# Nanobody design against the phage XkdN-like protein

Target, the phage XkdN-like protein: MIEKLKLKVPIDINGETVNEIPYDFDVLTAKDKINVGKKFKAAGFTGSVQELDPDYHLFIFAEAVIKADKNITEQDVMRMSMKDTITASSLVRNYFFLDSEEFYRTITSEEESPK

Starting nanobody (VHH), numbered sequentially along its chain: QVQLQESGGGLVQAGGSLRLSCAASGRTFSRLVMGWYRQAPGKERELVATIGRFGKARYADSVRGRFTIARDNAKNTVYLQMNSLNPEDTAVYYCNAKRFDPETLRYKSYWGQGTQVTVSS

Predicted complex (target, then binder):
């Protein structure tokens, strides 16, 4: 499903200023994960645990953007502000890594009551 | 905005079974972490079961082996199959949905109105 990230800081893509960017997590495959991992290592991220690294999550987000709109490049995504980058990394972490036992228990301990 | 509607509560004798259902509104059901909570009179609301987006279930110790949570993303519905019920399972059962909010970077909970389950001896 294509979803949109509302940008806190607009960016220029293909000569237009945009305030949202499309992404699709559902079309990512195991092959995509492997290829993103290779790009991540080639960019110099060789000493990290990928599943915990917000920079790896940002590379996955960029792949999800490219899958949603072929006219957007990885470099376009990397021009996002720091605020929007933090949000993008958090979206990936919460979509793909929510079921980790430790993370899920931490999230559920902050429960709100309806009454 | 998520709206939740529980059904399937009622009165049942000890040792019996009930199946609770929770229908969720909205286009993003597959993004939600779903769960069941319960609150007995005079007690705090407690977690019963949760099910993640990819189907991994977790249970409170008091219900493990007796209750089963399942989700049907095509029907936007989560179920709680309750077997071997005892009077201590008597409570109002609440459906809960959690959605990650990218504006706050926190989870937001949505609650149903609850369905009464009463287990008689």
């Amino acid at each position: 499903m294509i979803e949109k990230l509302k940008l806190k800081v607009p960016i220029d893509i293909n000569g237009e200023t945009v305030n949202e960017i499309p992404y699709d997590f559902d079309v990512l495959t195991a092959k995509d994960k492997i290829n993103v991992g290779k790009k991540f290592k080639a960019a110099g991220f060789t000493g990290s645990v990928q599943e915990l690294d917000p920079d790896y999550h940002l590379f996955i987000f960029a792949e999800a953007v490219i899958k949603a709109d072929k006219n957007i490049t990885e470099q376009d995504v990397m021009r996002m502000s720091m605020k929007d980058t933090i949000t993008a990394s958090s979206l990936v972490r919460n979509y793909f890594f929510l079921d980790s036992e430790e993370f899920y228990r931490t999230i559920t301990s902050e429960e709100e009551s309806p009454k | 905005q998520v709206q939740l509607q529980e059904s399937g509560g009622g009165l049942v004798q000890a040792g019996g079974s009930l199946r609770l259902s929770c229908a969720a509104s909205g286009r993003t059901f597959s993004r939600l972490v779903m769960g069941w909570y319960r609150q007995a009179p005079g007690k705090e609301r407690e977690l019963v079961a949760t099910i993640g987006r990819f189907g991994k279930a977790r249970y409170a110790d008091s219900v493990r082996g007796r209750f089963t949570i399942a989700r049907d993303n095509a029907k936007n519905t989560v179920y709680l199959q309750m077997n071997s019920l005892n009077p201590e399972d008597t409570a109002v059962y609440y459906c809960n949905a959690k959605r990650f909010d990218p504006e706050t970077l926190r989870y937001k909970s949505y609650w149903g109105q609850g369905t009464q389950v009463t287990v008689s001896s």

All structures and binding effects here were computed rather than measured, and may be mistaken.

## 1. R58F

The first candidate, R58F in CDR2, left predicted binding about the same. Binder Arg58 had formed a salt bridge with target Glu101 and a hydrogen bond to the target backbone at Asp99. Phenylalanine gave up both but still lay against target Glu101 and Tyr104, which may have compensated. The starting design remained the parent, the design on which further changes were made.

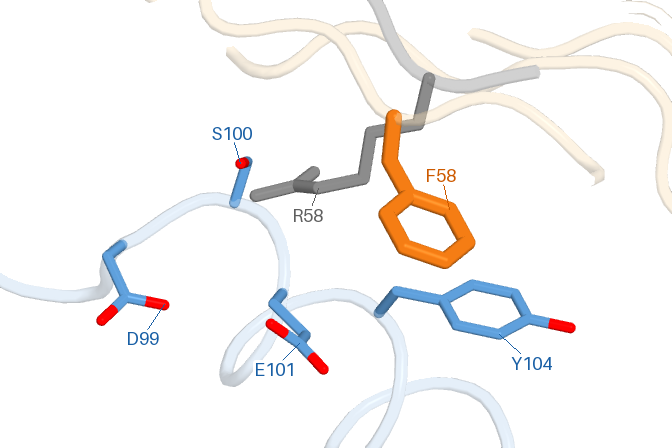
R58F, with the old side chain in gray, the new one in orange, and target Asp99, Ser100, Glu101 and Tyr104 in blue. These views use one predicted model apiece and draw its polar contacts as dashes; some don't hold up in repeat predictions, and the text doesn't count them.

## 2. R58M

For the binder carrying R58M, predicted association with the target was on par with the parent. Methionine kept only the contact with target Tyr104. Elsewhere, binder Leu47 reached that tyrosine and binder Lys56 met target Ser100, possibly offsetting the lost polar bonds. The change was not kept.

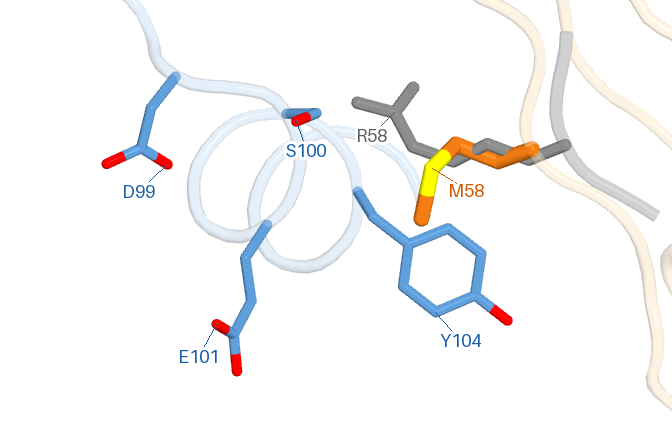
R58M beside target Asp99, Glu101 and Tyr104.

## 3. V33S+T50S

The V33S+T50S variant, set against the parent, was predicted to be a weaker binder. Val33 in CDR1 had rested against target Tyr104, and Thr50 in CDR2 had grazed it. With the serines, the binder could not be placed reliably. Removing nonpolar surface beside the tyrosine was a plausible cause, though neither change was tested alone.

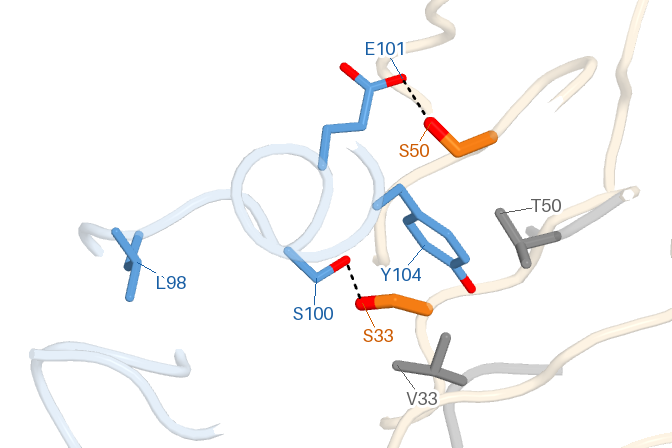
V33S+T50S near target Leu98, Ser100, Glu101 and Tyr104.

## 4. R58G+Y107L

Next came R58G+Y107L, which hurt predicted binding. Binder Arg58 had paired with target Glu101, while Tyr107 in CDR3 had hydrogen-bonded to target Asn94 and touched target Ile107. Neither new side chain could make such polar bonds, but no dependable complex emerged to show which loss mattered.

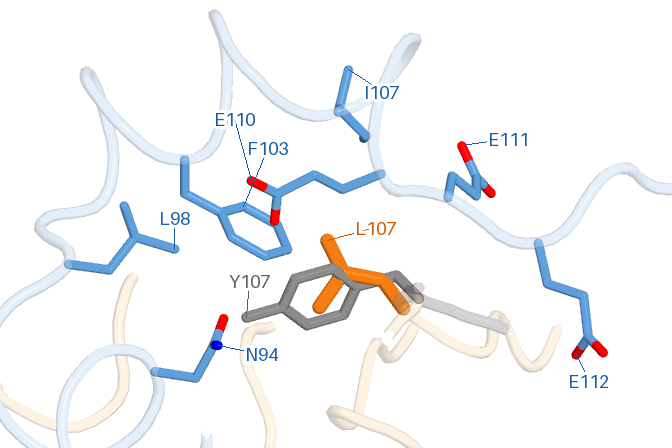
Y107L among target Asn94, Leu98, Phe103 and Ile107.

## 5. G52F

With G52F, predicted association was strongly favored over the parent. Gly52 in CDR2 had only brushed target Asp99, whereas the phenylalanine ring settled against target Leu98, Ser100 and Phe103. The binder shifted, bringing its Val33 and Lys98 to target Phe103 and its Leu47 to target Tyr104, at the expense of some earlier contacts. The ring probably filled a largely hydrophobic space that glycine had left empty. This candidate became the parent.

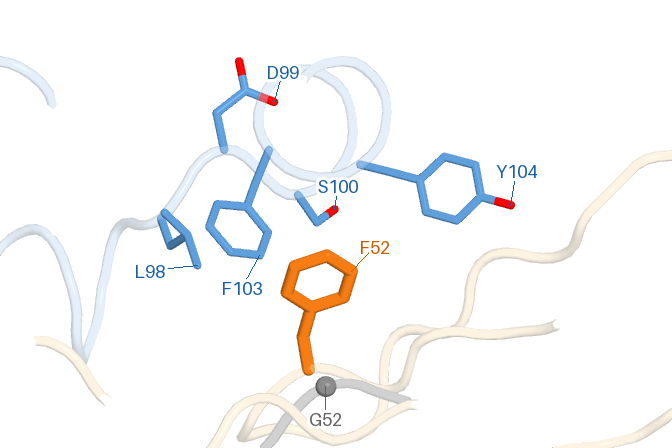
G52F with target Leu98, Asp99, Ser100 and Phe103.

## 6. T50D

Compared with the new parent, the T50D variant was a weaker binder in the prediction. Binder Thr50 had been lying against target Tyr104, and aspartate made no lasting contact. Binder Leu47 also left the tyrosine, and binder Arg58 lost its salt bridge to target Glu101. A carboxylate is costly to bury and probably suited this aromatic patch poorly.

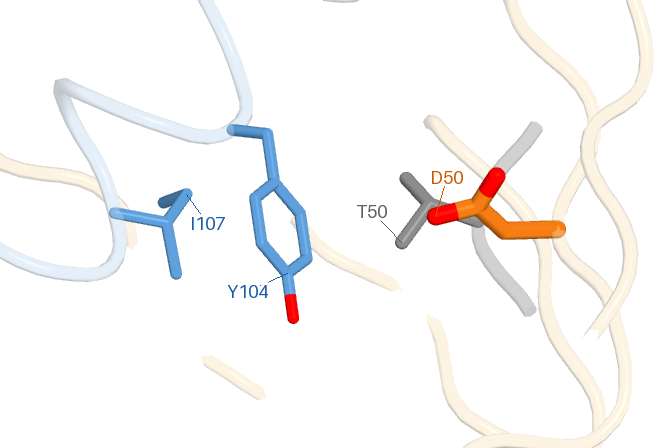
T50D near target Tyr104 and Ile107.

## 7. S30R+R58F

The pair S30R+R58F reduced predicted binding. Ser30 in CDR1 had skimmed target Tyr95, and arginine made only marginal contact with target Asp26 and Tyr95. Binder Phe58 stayed against target Glu101 and Tyr104 but could not form the salt bridge. That loss may have counted, with little gained at position 30 in return.

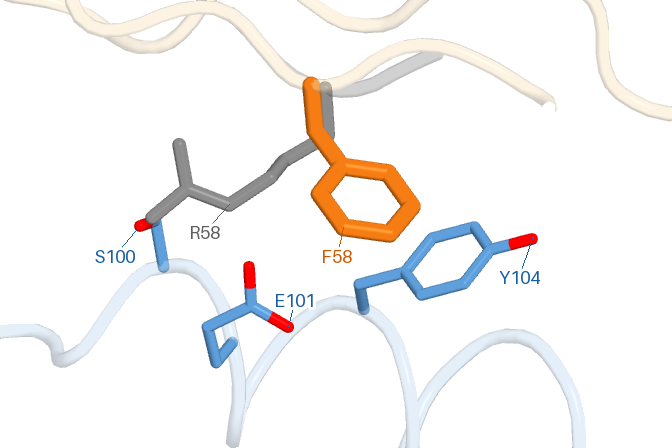
The R58F change of S30R+R58F, with target Ser100, Glu101 and Tyr104.

## 8. R58F

For the binder with R58F added alone, predicted association was strongly disfavored relative to the parent. Phe58 kept target Tyr104 but lost Glu101 altogether, and a new salt bridge from binder Glu103 to target Lys8 did not make up the difference. The same change had been neutral in candidate 1, so its effect appeared to depend on the arrangement that came with binder Phe52.

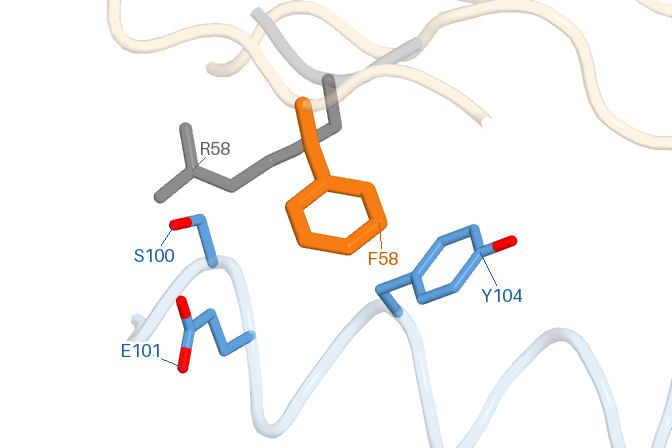
R58F alongside target Ser100, Glu101 and Tyr104.

## 9. F54G

The F54G variant was modelled as a weaker binder than the parent. Phe54 in CDR2 had nestled against target Tyr95 and Phe96, and glycine held neither. Binder Val33 also lost target Phe103, and the salt bridge from binder Arg58 disappeared. The aromatic cluster may have helped seat the whole loop.

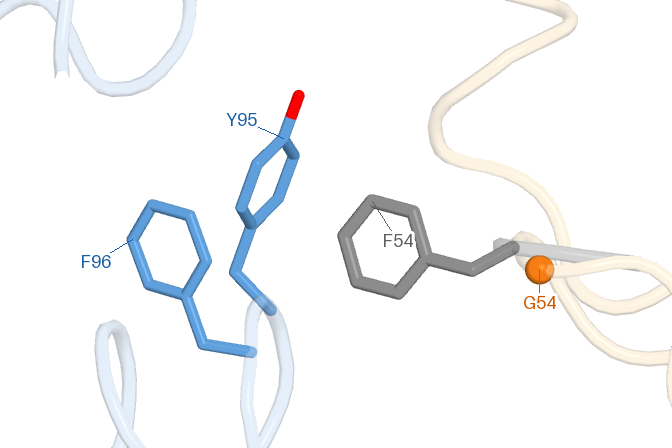
F54G beside target Tyr95 and Phe96.

## 10. F54Y+P102S

This candidate combined F54Y+P102S, and it hurt predicted binding. Binder Tyr54 only grazed target Tyr95 and Phe96, where phenylalanine had sat closely. In CDR3, Ser102 kept the proline's contact with target Leu91. Either an awkward hydroxyl at position 54 or a more flexible CDR3 could have been responsible.

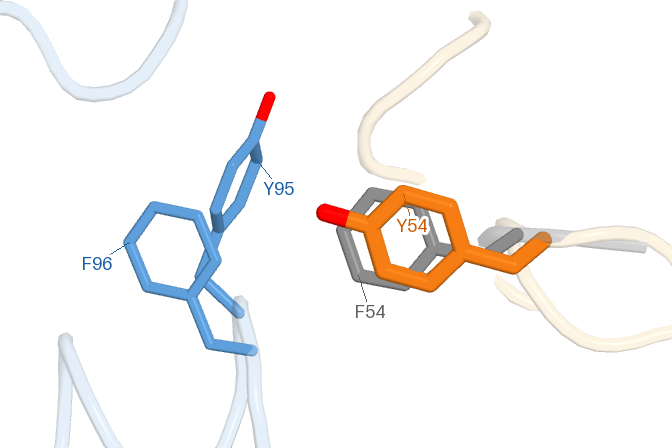
F54Y with target Tyr95 and Phe96.

## 11. P102L

With P102L, computed association was disfavored relative to the parent. Leucine kept target Leu91 and added Thr87, and the binder's framework gained contacts at target Ser113 and Pro114. However, binder Phe100 came away from target Leu91. That contact, or the loop rigidity that proline provides, may have been worth more than the additions.

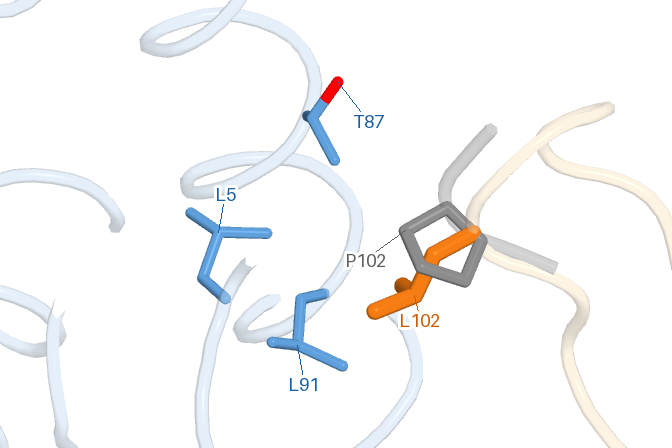
P102L near target Leu5, Thr87 and Leu91.

## 12. F54Y+Y107E

Set against the parent, the F54Y+Y107E variant was predicted to be a far weaker binder. In the parent, binder Phe54 had met target Tyr95 and Phe96, and binder Tyr107 had hydrogen-bonded to target Asn94 while leaning on target Phe103. The variant had no trustworthy placement. Trading the ring at 107 for a charge was a possible cause, but its share could not be separated from that of F54Y.

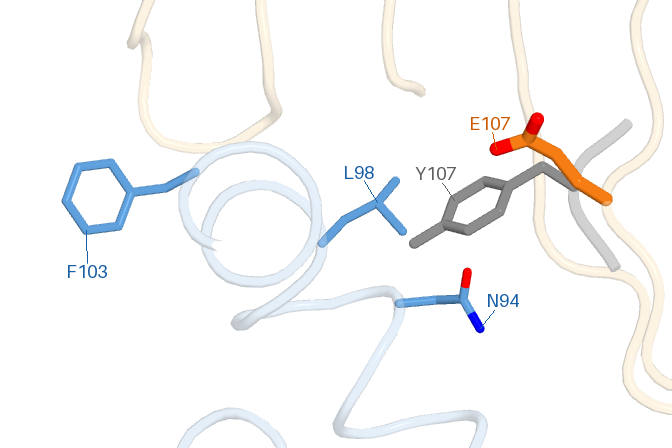
Y107E among target Asn94, Leu98 and Phe103.

## 13. Y59V

The CDR2 change Y59V made little difference to predicted binding. Binder residue 59 hydrogen-bonded to target Tyr104 through its backbone both before and after, which probably explained the tolerance for a different side chain. The parent stayed as it was.

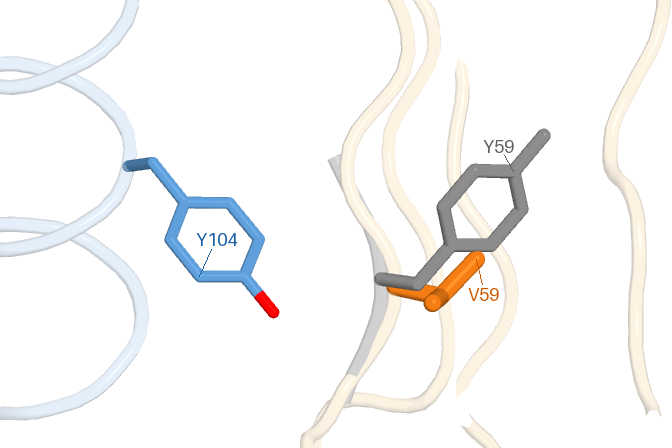
Y59V beside target Tyr104.

## 14. R31F+Y107F

For the binder carrying R31F+Y107F, predicted association was heavily disfavored relative to the parent. Arg31 in CDR1 had formed salt bridges with target Glu3 and Asp26 and a hydrogen bond with target Tyr95, while Phe31 found no steady partner. Binder Phe107 gained target Leu98, Thr106 and Ile107 but lost the hydrogen bond to Asn94. The binder also shifted, drawing its Leu47 and Thr50 off target Tyr104. The added packing apparently could not replace what was lost.

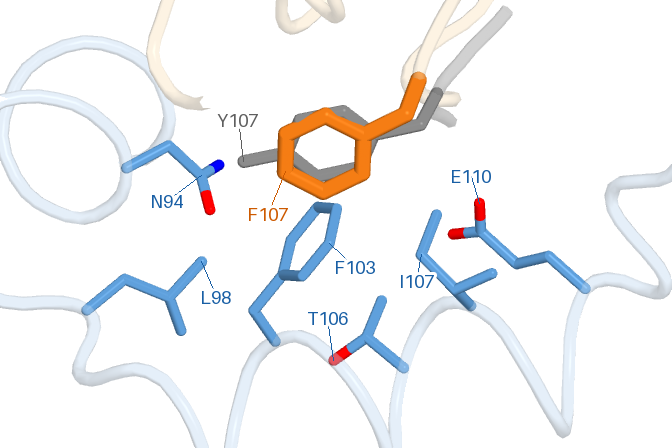
Y107F with target Asn94, Leu98, Phe103, Thr106 and Ile107.

## 15. F52Q

The F52Q variant was computed to be a much weaker binder than the parent. Glutamine still reached target Phe103 but lost Leu98 and Ser100, and binder Lys98 slipped off target Phe103. Together with the result for glycine, this suggested that the site called for a broad nonpolar face, which a flexible amide could not supply.

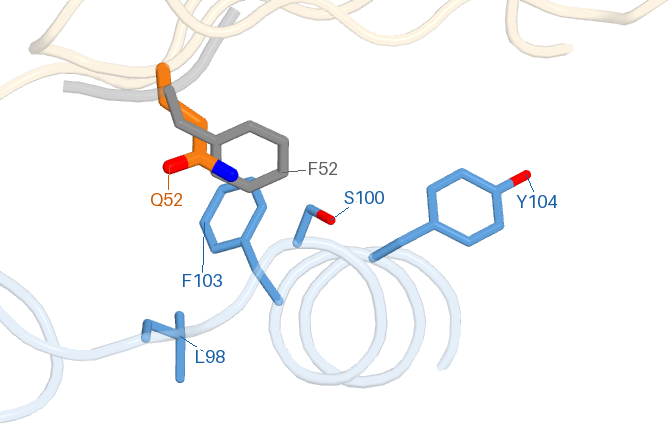
F52Q near target Leu98, Ser100, Phe103 and Tyr104.

## 16. V33I+R58F

Then came V33I+R58F, which helped predicted binding. Binder Val33 had touched target Phe103, whereas Ile33 lay against target Tyr104. Binder Phe58 contacted target Glu101 and Tyr104 without the salt bridge. As the binder shifted, its framework Tyr37 gained a hydrogen bond to target Tyr104, and its Phe52 extended to target Asp99 and Tyr104.

R58F alone had fared badly on the same parent, so isoleucine appeared to make the difference when Phe58 was present, perhaps by helping enclose the target tyrosine. V33I was not tested by itself. Both changes joined G52F in the new parent.

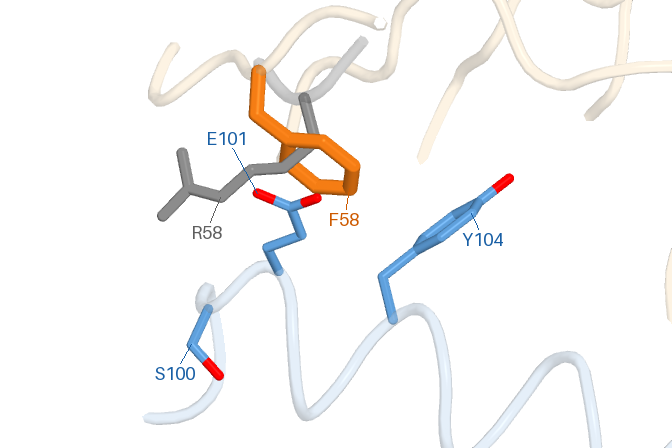
The R58F change of V33I+R58F, with target Ser100, Glu101 and Tyr104.

## 17. F52R+K98G

With F52R+K98G, modelled association was strongly disfavored relative to the new parent. Binder Phe52 had covered the patch around target Leu98 and Phe103. Lys98 in CDR3 had run along target Tyr104 and Ile107, with a hydrogen bond to target Thr108 and a salt bridge to target Glu111. The variant gave no reliable complex. A charge in the hydrophobic patch, the missing lysine, or both could have explained this.

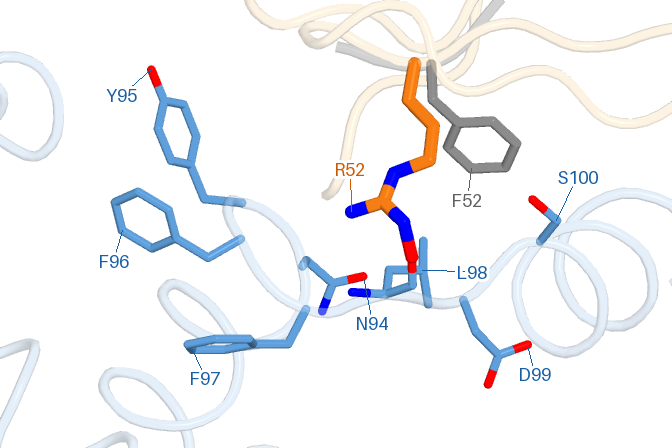
F52R beside the target stretch from Asn94 to Ser100.

## 18. R31K+F52G

The R31K+F52G variant, compared with the parent, was a far weaker binder in the prediction. Binder Lys31 preserved the salt bridges to target Glu3 and Asp26 but lost arginine's hold on target Met1 and Tyr95. Binder Gly52 made no lasting contact, and binder Tyr37 lost its hydrogen bond to target Tyr104. Candidate 5 pointed to the missing ring as a likely contributor, while the cost of R31K remained unknown.

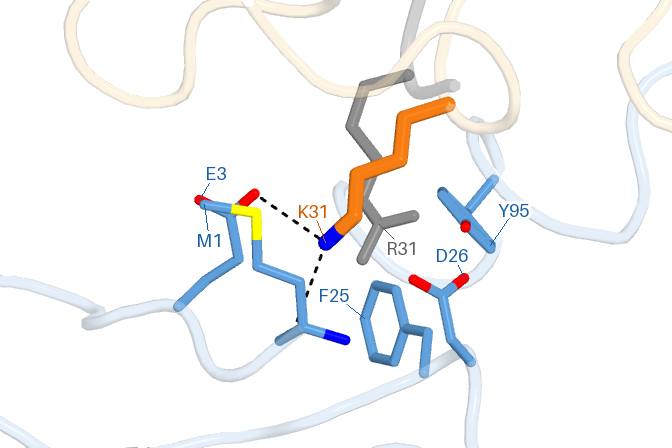
R31K among target Met1, Glu3, Asp26 and Tyr95.

## 19. F58K+P102S

The combination F58K+P102S weakened predicted binding. Binder Lys58 kept target Tyr104 but lost Glu101, forming no salt bridge despite its charge. Binder residue 102 only skimmed target Thr87 and Leu91, as either proline or serine. Binder Ile33 and Tyr37 left target Tyr104, although binder Thr50 gained a hydrogen bond to it. A disturbed fit around that tyrosine may have been the cause, and the parent was retained.

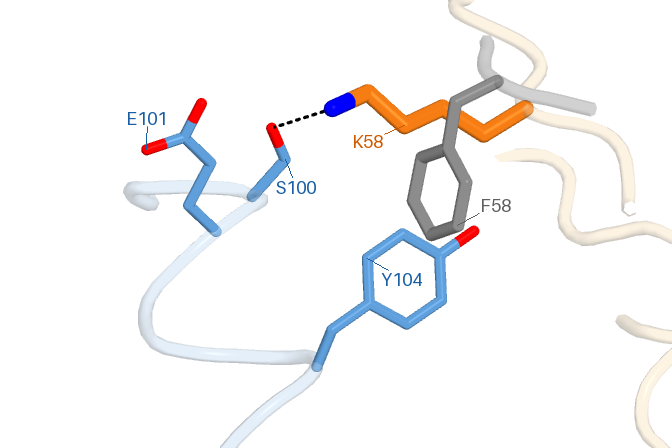
F58K near target Ser100, Glu101 and Tyr104.

## Final design

The best design was candidate 16, carrying V33I+G52F+R58F. It was predicted to bind far better than the starting nanobody, and its interface was modelled with confidence.

Final sequence: QVQLQESGGGLVQAGGSLRLSCAASGRTFSRLIMGWYRQAPGKERELVATIFRFGKAFYADSVRGRFTIARDNAKNTVYLQMNSLNPEDTAVYYCNAKRFDPETLRYKSYWGQGTQVTVSS

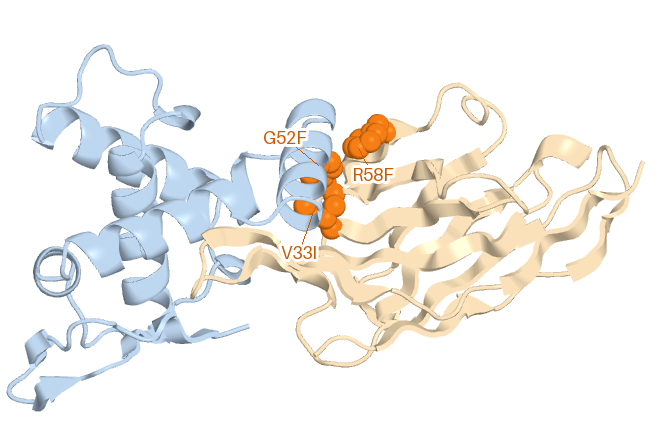
The whole final complex, with the target in pale blue, the binder in pale orange and the side chains of V33I+G52F+R58F as orange spheres.

## What this target wanted from a binder

Above all, the predictions favored a large hydrophobic ring at binder position 52, facing target Leu98, Ser100 and Phe103. They also favored a close fit around target Tyr104, with binder Ile33 and Phe58 introduced as a pair and supported by binder Tyr37, Leu47 and Thr50. Phenylalanine was preferred at binder position 54, against target Tyr95 and Phe96.

The favored designs kept polar anchors around this core. Binder Arg31 paired with target Glu3 and Asp26, binder Lys98 with target Glu111, and the hydroxyl of binder Tyr107 with target Asn94. These positions were changed only in combinations, so their individual worth was less certain.

On the binder, the predictions argued against small or polar residues at 52, glycine at 54, aspartate at 50, paired serines at 33 and 50, and replacing Pro102. Once Phe52 was in place, they also disfavored Phe58 unless Ile33 came with it.